# Minibinder substitutions against a DOPA 4,5-dioxygenase family protein

The target is a DOPA 4,5-dioxygenase family protein.

Target sequence: MIMITGYHAHVYYDAPQRAEAQRLCETVRDRFSIAMGRLHDQAVGPHPRGSCQLTVSPEQFSDVIQWLIANRGGFTIFAHALSGDEIKDHTDHVIWLGPSEALDLSKL

Starting binder sequence: SPLSGALSRLAGLSPSEFRELMKEGGQEKLLEILKGVRERMKLPPEAQKKLENLVADAAEPMPDPAFVYASVKELVEAMR

Here is the predicted structure of the unmutated complex.
């Protein structure tokens, strides 16, 4: 049985949009009182670009996603479940806001 | 030192091996190793910055193992 204990939402950006991406993430962090990771300036792990992670509870996930749909602007966001199955969480249990991007699954 | 040896062994795991370790209570064990590094080792400035990045990544409530793993490798590389 798959149990979802939370979600990550990764905001992807290139260097010129880093400051704006940071402001977006800080707005979500503050609006929903959720954890925000540090900004990564390059591809790390499976992620194809600079990224910043937001950690979202199952209870808040719908509200956070709806807000991001309305307010993300041009930022691509990769959201995925935390189910204990890391591969499926990055391939099957996913939501992309904006165009999807290739992940490096060998880094999982 | 034993602490740098422990970090080097972690950096030598495959990504999937590291991920499984993190699921099995590895987060708290890693944070304890890093506390020891901070308290007992003199690090060059670049390694000190990598240590603080790793501490931040590992201390997240639901840390991404891939970010933590990358940060372990960066710290180990900076320590030599």
């Amino acid at each position: 049985m798959i149990m979802i204990t939370g979600y990550h939402a990764h905001v992807y950006y290139d260097a010129p949009q880093r400051a704006e991406a940071q402001r977006l993430c800080e707005t979500v962090r503050d609006r929903f009182s959720i954890a925000m990771g540090r900004l990564h300036d390059q591809a790390v792990g499976p992620h194809p670009r600079g990224s910043c992670q937001l950690t979202v509870s199952p209870e808040q996930f719908s509200d956070v996603i709806q807000w991001l749909i309305a307010n993300r602007g041009g930022f691509t966001i990769f959201a995925h479940a935390l189910s204990g199955d890391e591969i499926k969480d990055h391939t099957d249990h996913v939501i992309w806001l904006g165009p999807s991007e290739a992940l490096d699954l060998s880094k999982l | 030192s034993p602490l740098s040896g422990a970090l080097s062994r972690l950096a030598g795991l495959s990504p999937s091996e590291f991920r499984e370790l993190m699921k099995e209570g590895g987060q708290e064990k890693l944070l304890e190793i890093l506390k020891g590094v901070r308290e007992r080792m003199k690090l060059p400035p670049e390694a000190q910055k990598k240590l603080e990045n790793l501490v931040a990544d590992a201390a997240e409530p639901m840390p991404d193992p891939a970010f933590v793993y990358a940060s372990v490798k960066e710290l180990v590389e900076a320590m030599r």

All structures and binding effects described here are computed, and none has been measured.

1. With the starting binder as the template, what does D57E do? It is predicted to destabilize the complex severely. In helix 4, binder Asp57 rests against target Arg38 and forms a salt bridge with it, while the Glu57 variant has no reliable modelled placement. Since the charge is the same, side-chain length probably matters. Asp57 stays.

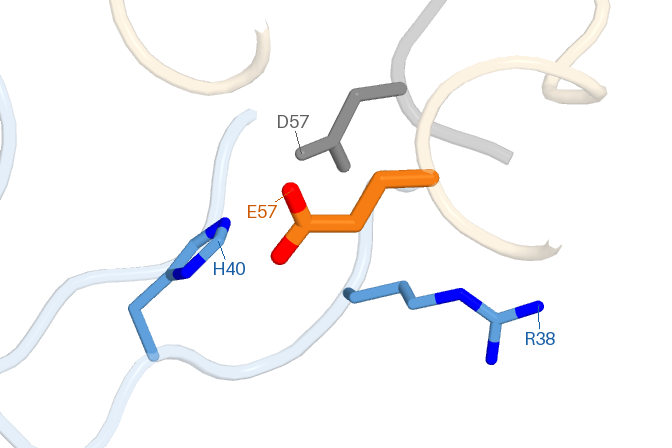
D57E near target Arg38 and His40, with the old side chain gray, the new one orange and target residues blue. Only one of the repeated predictions is pictured each time, with dashes for its possible hydrogen bonds; the text counts only contacts that most of the models share.

2. How do P15F, D64Q and A66H fare together? Strong destabilization is predicted, and the template is unchanged. Binder Gln64 meets target His8, and His66 meets target Gly45 and Pro46, but Phe15 only grazes target Lys107, where proline sat closely. Binder Arg19 and Lys23 also lose target Glu86 and Gly84. Helix 2 may be loosened, though no single substitution can be blamed.

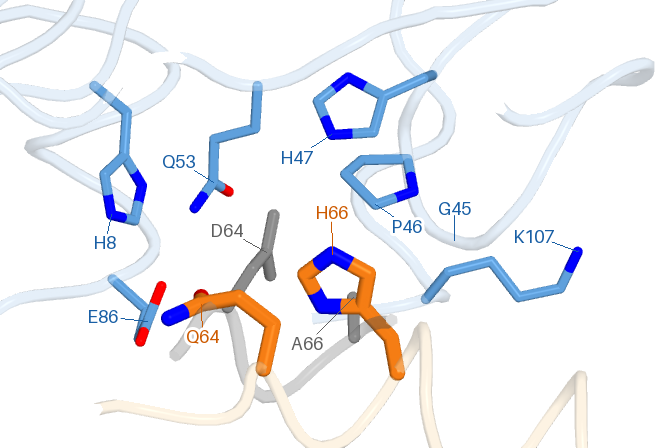
A66H and D64Q among target His8, Gly45, Pro46 and Glu86.

3. What follows from S16A, E52D and F67V? They are predicted to stabilize the complex, and all enter the template. Binder positions 16 and 52 still make little or no contact. In helix 5, Phe67 touched target His10, His40, Val44, His47 and Gln53, whereas Val67 keeps only Val44. The ring may have crowded this largely polar patch, but its role is not isolated.

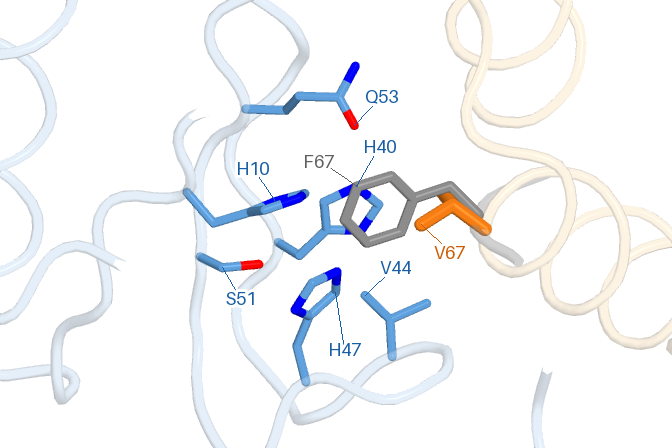
F67V facing target His10, His40, Val44, His47 and Gln53.

4. Does S71A alter the complex? Predicted stability is about the same, so Ser71 is retained. In this template the binder's serine only brushes target Arg38, and alanine makes no lasting contact, suggesting that the hydroxyl contributes little here.

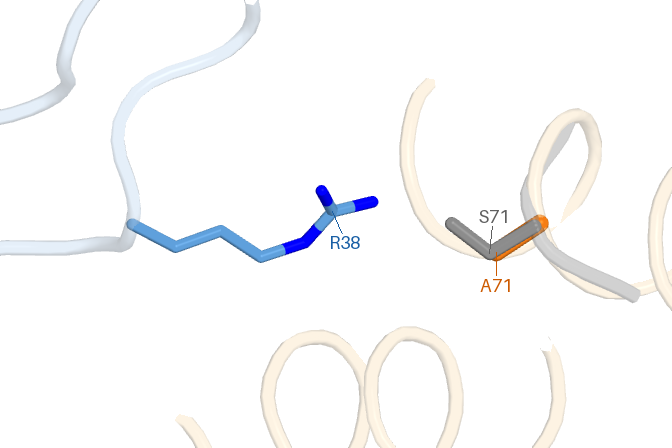
S71A beside target Arg38.

5. What happens with R19T, D57A and E60F? The set is predicted to destabilize the complex greatly and is dropped. In the template, binder Arg19 touches target Glu86 and hydrogen-bonds to the Leu108 backbone, Asp57 pairs with target Arg38, and Glu60 makes only glancing contact. The variant cannot be placed with confidence. Losing the salt bridge is one plausible cause.

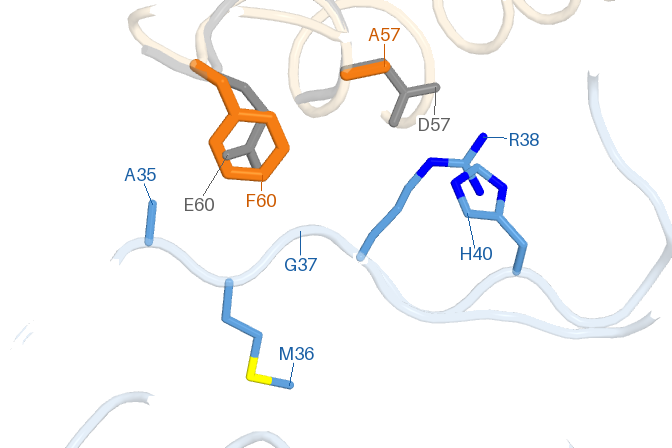
E60F and D57A, laid onto the template's pose, near target Ala35 to Arg38 and His40.

6. And with N53H, D57L and E60S? A large loss of stability is again predicted, leaving the template as it was. Binder Asn53 and Asp57 both lay against target Arg38, and the variant finds no dependable binding arrangement. Leucine cannot offer arginine a countercharge, although the other substitutions may share responsibility.

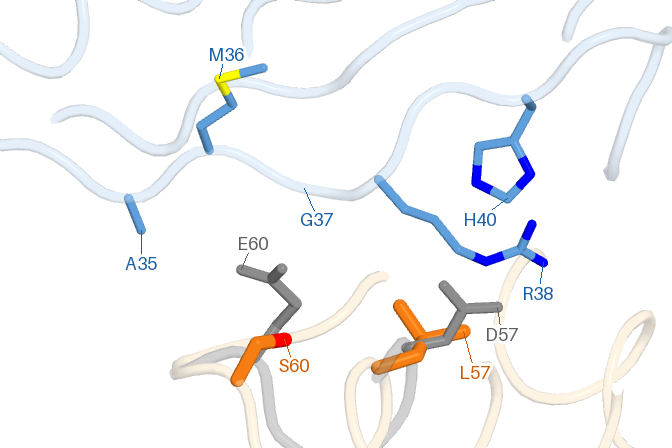
E60S and D57L, laid onto the template's pose, near target Ala35 to Arg38 and His40.

7. What is the effect of E60M? It is predicted to stabilize the complex greatly and joins the template. Where binder Glu60 skimmed a target loop, Met60 settles against its Ala35, Met36 and Gly37. Neighboring binder Pro61 gains a backbone hydrogen bond to target Thr55. A flexible nonpolar chain probably covers this uncharged stretch without the cost of burying a carboxylate.

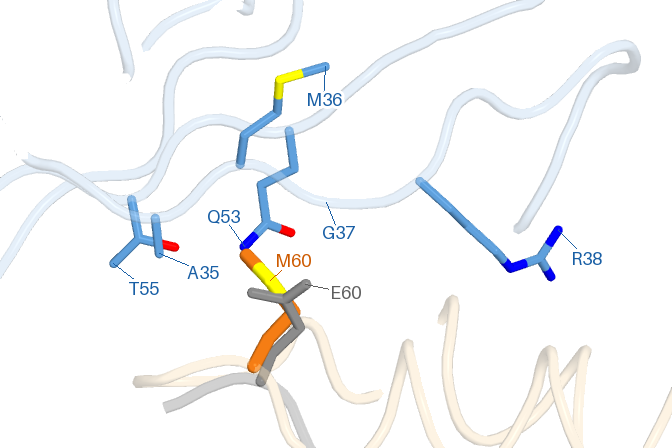
E60M alongside target Ala35, Met36, Gly37 and Thr55.

8. How does M60R compare? Arginine is predicted to destabilize the complex, so Met60 remains. Binder Arg60 keeps target Gly37 and hydrogen-bonds to Gln53 and Thr55, but leaves Ala35 and Met36. Binder Pro61 loses its backbone bond, and Asp64 switches its hydrogen bond from target His47 to Gln53. The new polar contacts apparently fail to repay these losses.

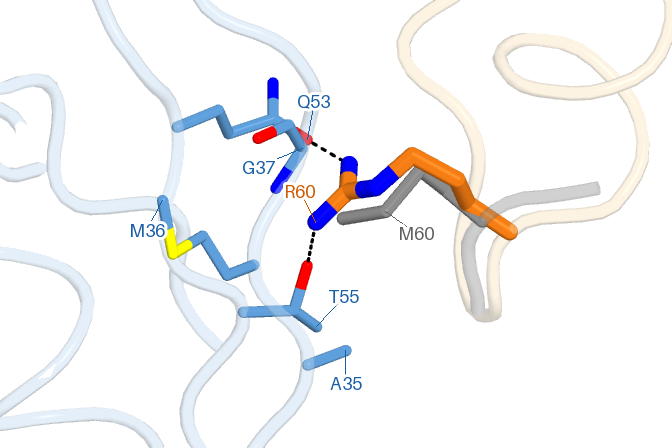
M60R with target Ala35, Met36, Gly37, Gln53 and Thr55.

9. What does P15D do in helix 2? The prediction is marked destabilization, and Pro15 is kept. Both side chains lie against target Lys107, and the only other change is that binder Asp64 is no longer close to the like-charged target Glu86. These contacts do not explain the result, but placing an acid near a lysine evidently guarantees nothing.

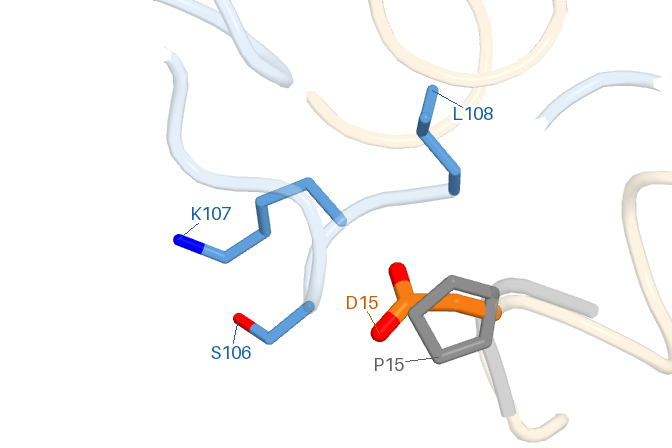
P15D next to target Ser106, Lys107 and Leu108.

10. Where do N53L, P61V and M62Y lead? They are predicted to destabilize the complex sharply and are not carried forward. Binder Leu53 still touches target Arg38, but Val61 and Met60 lose target Ala35, and Tyr62 lacks methionine's contact with target Thr5 and Gly6. The hydrogen bond from binder Ser71 to target Arg38 also disappears. A poorer fit of the binder loop is a likely contributor.

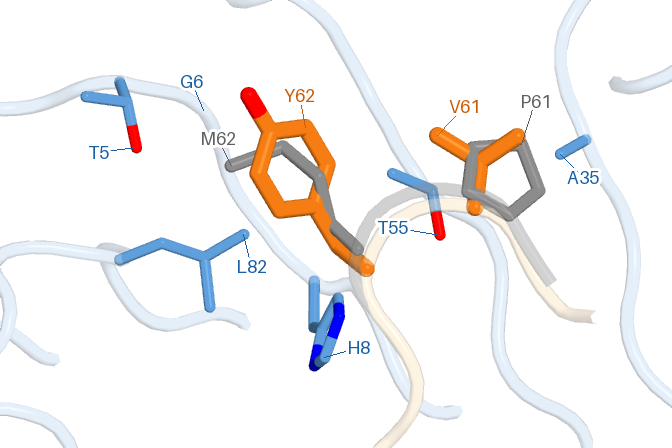
M62Y and P61V among target Thr5, Gly6, His8, Ala35, Thr55 and Leu82.

11. What about P15R? It leaves predicted stability essentially unchanged, and the template keeps proline. Binder Arg15 maintains contact with target Lys107 and extends to Leu108, with no evident benefit. This position thus accepts a long, positive side chain far more readily than the aspartate of step 9.

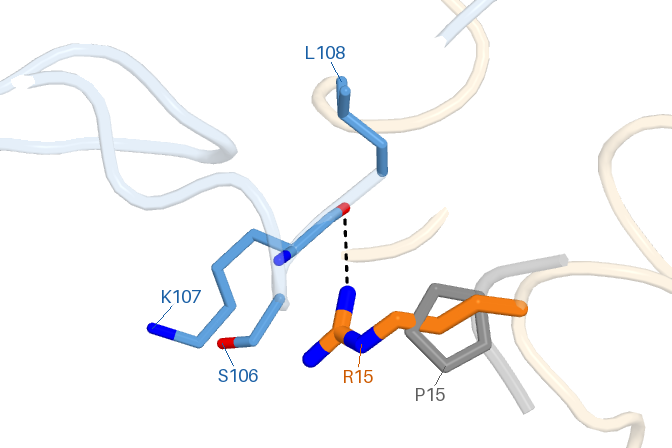
P15R next to target Ser106, Lys107 and Leu108.

12. How does the complex respond to D64N? It is predicted to be strongly destabilized, so the substitution is set aside. Binder Asp64 hydrogen-bonded to target His47 while sitting near negatively charged Glu86. Asn64 instead leans on target His8 and bonds to Gln53. Meanwhile, binder Asp57 packs less closely with target Arg38, and Pro61 loses its bond to target Thr55. This rearrangement may outweigh any relief of repulsion.

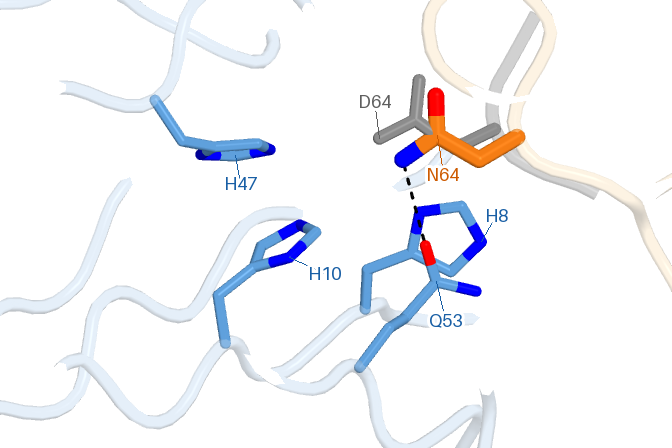
D64N amid target His8, His10, His47 and Gln53.

13. What does D57L do alone? Severe destabilization is predicted, and Asp57 stays. With leucine replacing the salt-bridge partner of target Arg38, the binder has no convincing modelled position. This substitution could by itself account for step 6, and together with step 1 it suggests that both charge and reach matter.

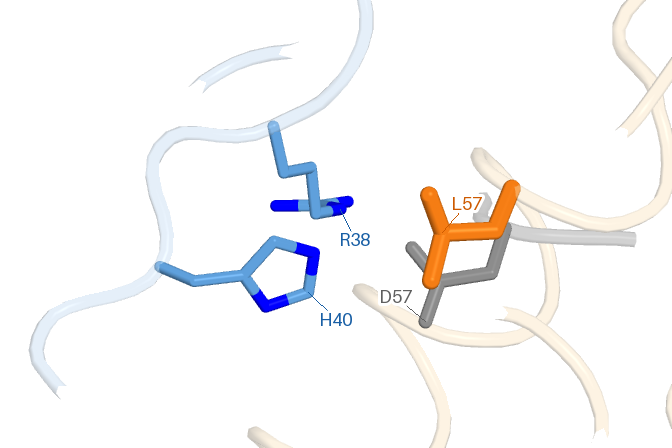
D57L near target Arg38 and His40.

14. What comes of P61S? It is predicted to destabilize the complex and is not adopted. Binder Ser61 preserves the backbone hydrogen bond to target Thr55 but gives up proline's contact with Ala35, while binder Met60 picks up target Gln53. The proline ring may supply both nonpolar contact and useful loop stiffness.

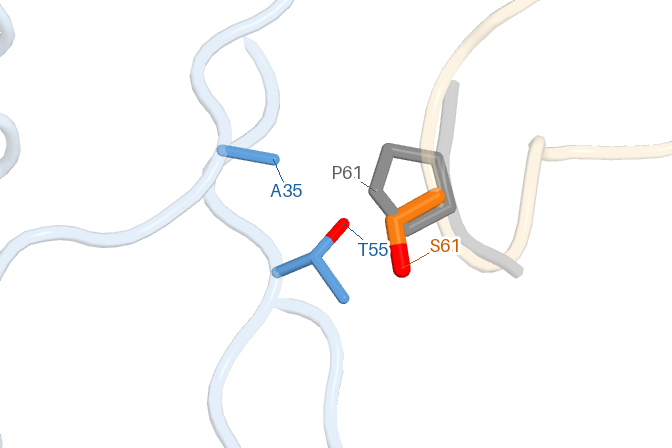
P61S with target Ala35 and Thr55.

15. How does D64S fare? Serine is predicted to stabilize the complex and becomes part of the template. Binder Ser64 forgoes the bond to target His47, removes the like-charge pairing with Glu86, and only grazes His8 and Gln53. Binder Pro65 now rests on target Glu86. Given asparagine's result, the gain probably depends on being small as well as neutral.

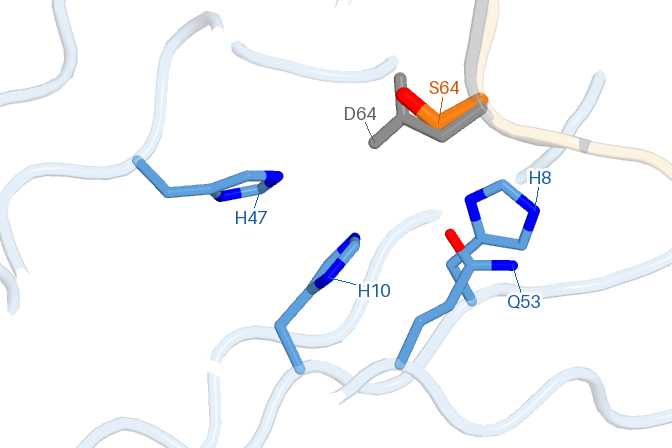
D64S amid target His8, His10, His47 and Gln53.

16. What results from M60N, M62S and P65F? Predicted stability hardly moves, and the template stands. Binder Asn60 loses most of methionine's contact, Phe65 leaves target Glu86, and Pro61 loses its backbone bond. Binder Ser62 trades packing against target Thr5, Gly6 and Leu82 for added hydrogen bonds to His8 and Gln53 and contact with Thr55. These gains may offset the losses, though the individual effects cannot be separated.

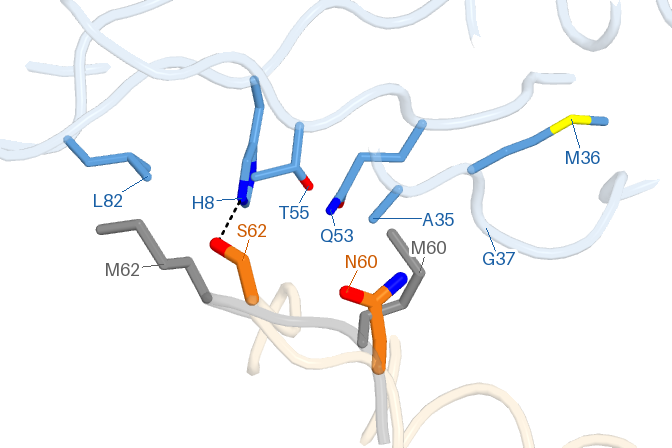
M62S and M60N among target His8, Gly37, Gln53, Thr55 and Leu82.

17. What do K23R, S64D and S71E do together? They are predicted to destabilize the complex, and none is kept. Binder Glu71 turns a hydrogen bond with target Arg38 into a salt bridge, while Arg23 loses a faint contact with target Gly84. Binder Asp64 regains target His47 but again sits near Glu86, and binder Pro15 and Pro65 lose their packing. Reversing step 15 may be enough to explain the decline.

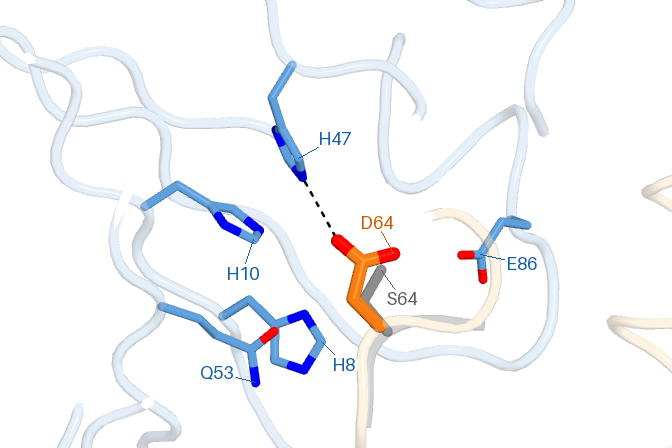
S64D with target His8, His10, His47, Gln53 and Glu86.

The best design overall is the template from step 15, carrying S16A, E52D, E60M, D64S and F67V. Its interface is confidently modelled, and its complex is predicted to be far more stable than the starting one.

Final binder sequence: SPLSGALSRLAGLSPAEFRELMKEGGQEKLLEILKGVRERMKLPPEAQKKLDNLVADAAMPMPSPAVVYASVKELVEAMR

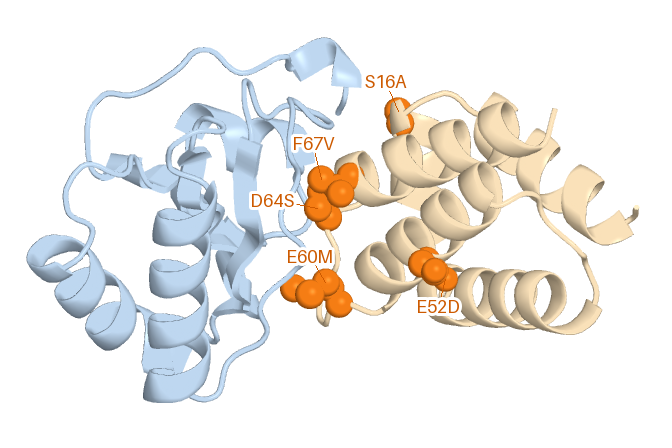
The final complex, with the target pale blue, the binder pale orange and side chains that differ from the start as orange spheres.

Above all, the predictions favor aspartate at binder position 57, paired with target Arg38. In the following loop they favor flexible, nonpolar Met60 against target Ala35 to Gly37, and Pro61 against target Ala35 with its backbone bonded to Thr55. Binder Met62 covers target Thr5, Gly6 and Leu82, although a more polar loop with Asn60 and Ser62, accompanied by Phe65, does about as well.

Binder position 64, near target Glu86, does best with small, neutral serine. Valine at 67, against target Val44, is supported only as part of a combined step. Binder Arg19, Asn53 and Pro65 also touch the target but are never varied alone, while position 15 tolerates arginine and position 71 tolerates alanine in the templates where they are tried.

The predictions argue against lengthening binder Asp57 or making it nonpolar, and against glutamate or arginine at 60, serine at 61, aspartate or asparagine at 64, and aspartate at 15.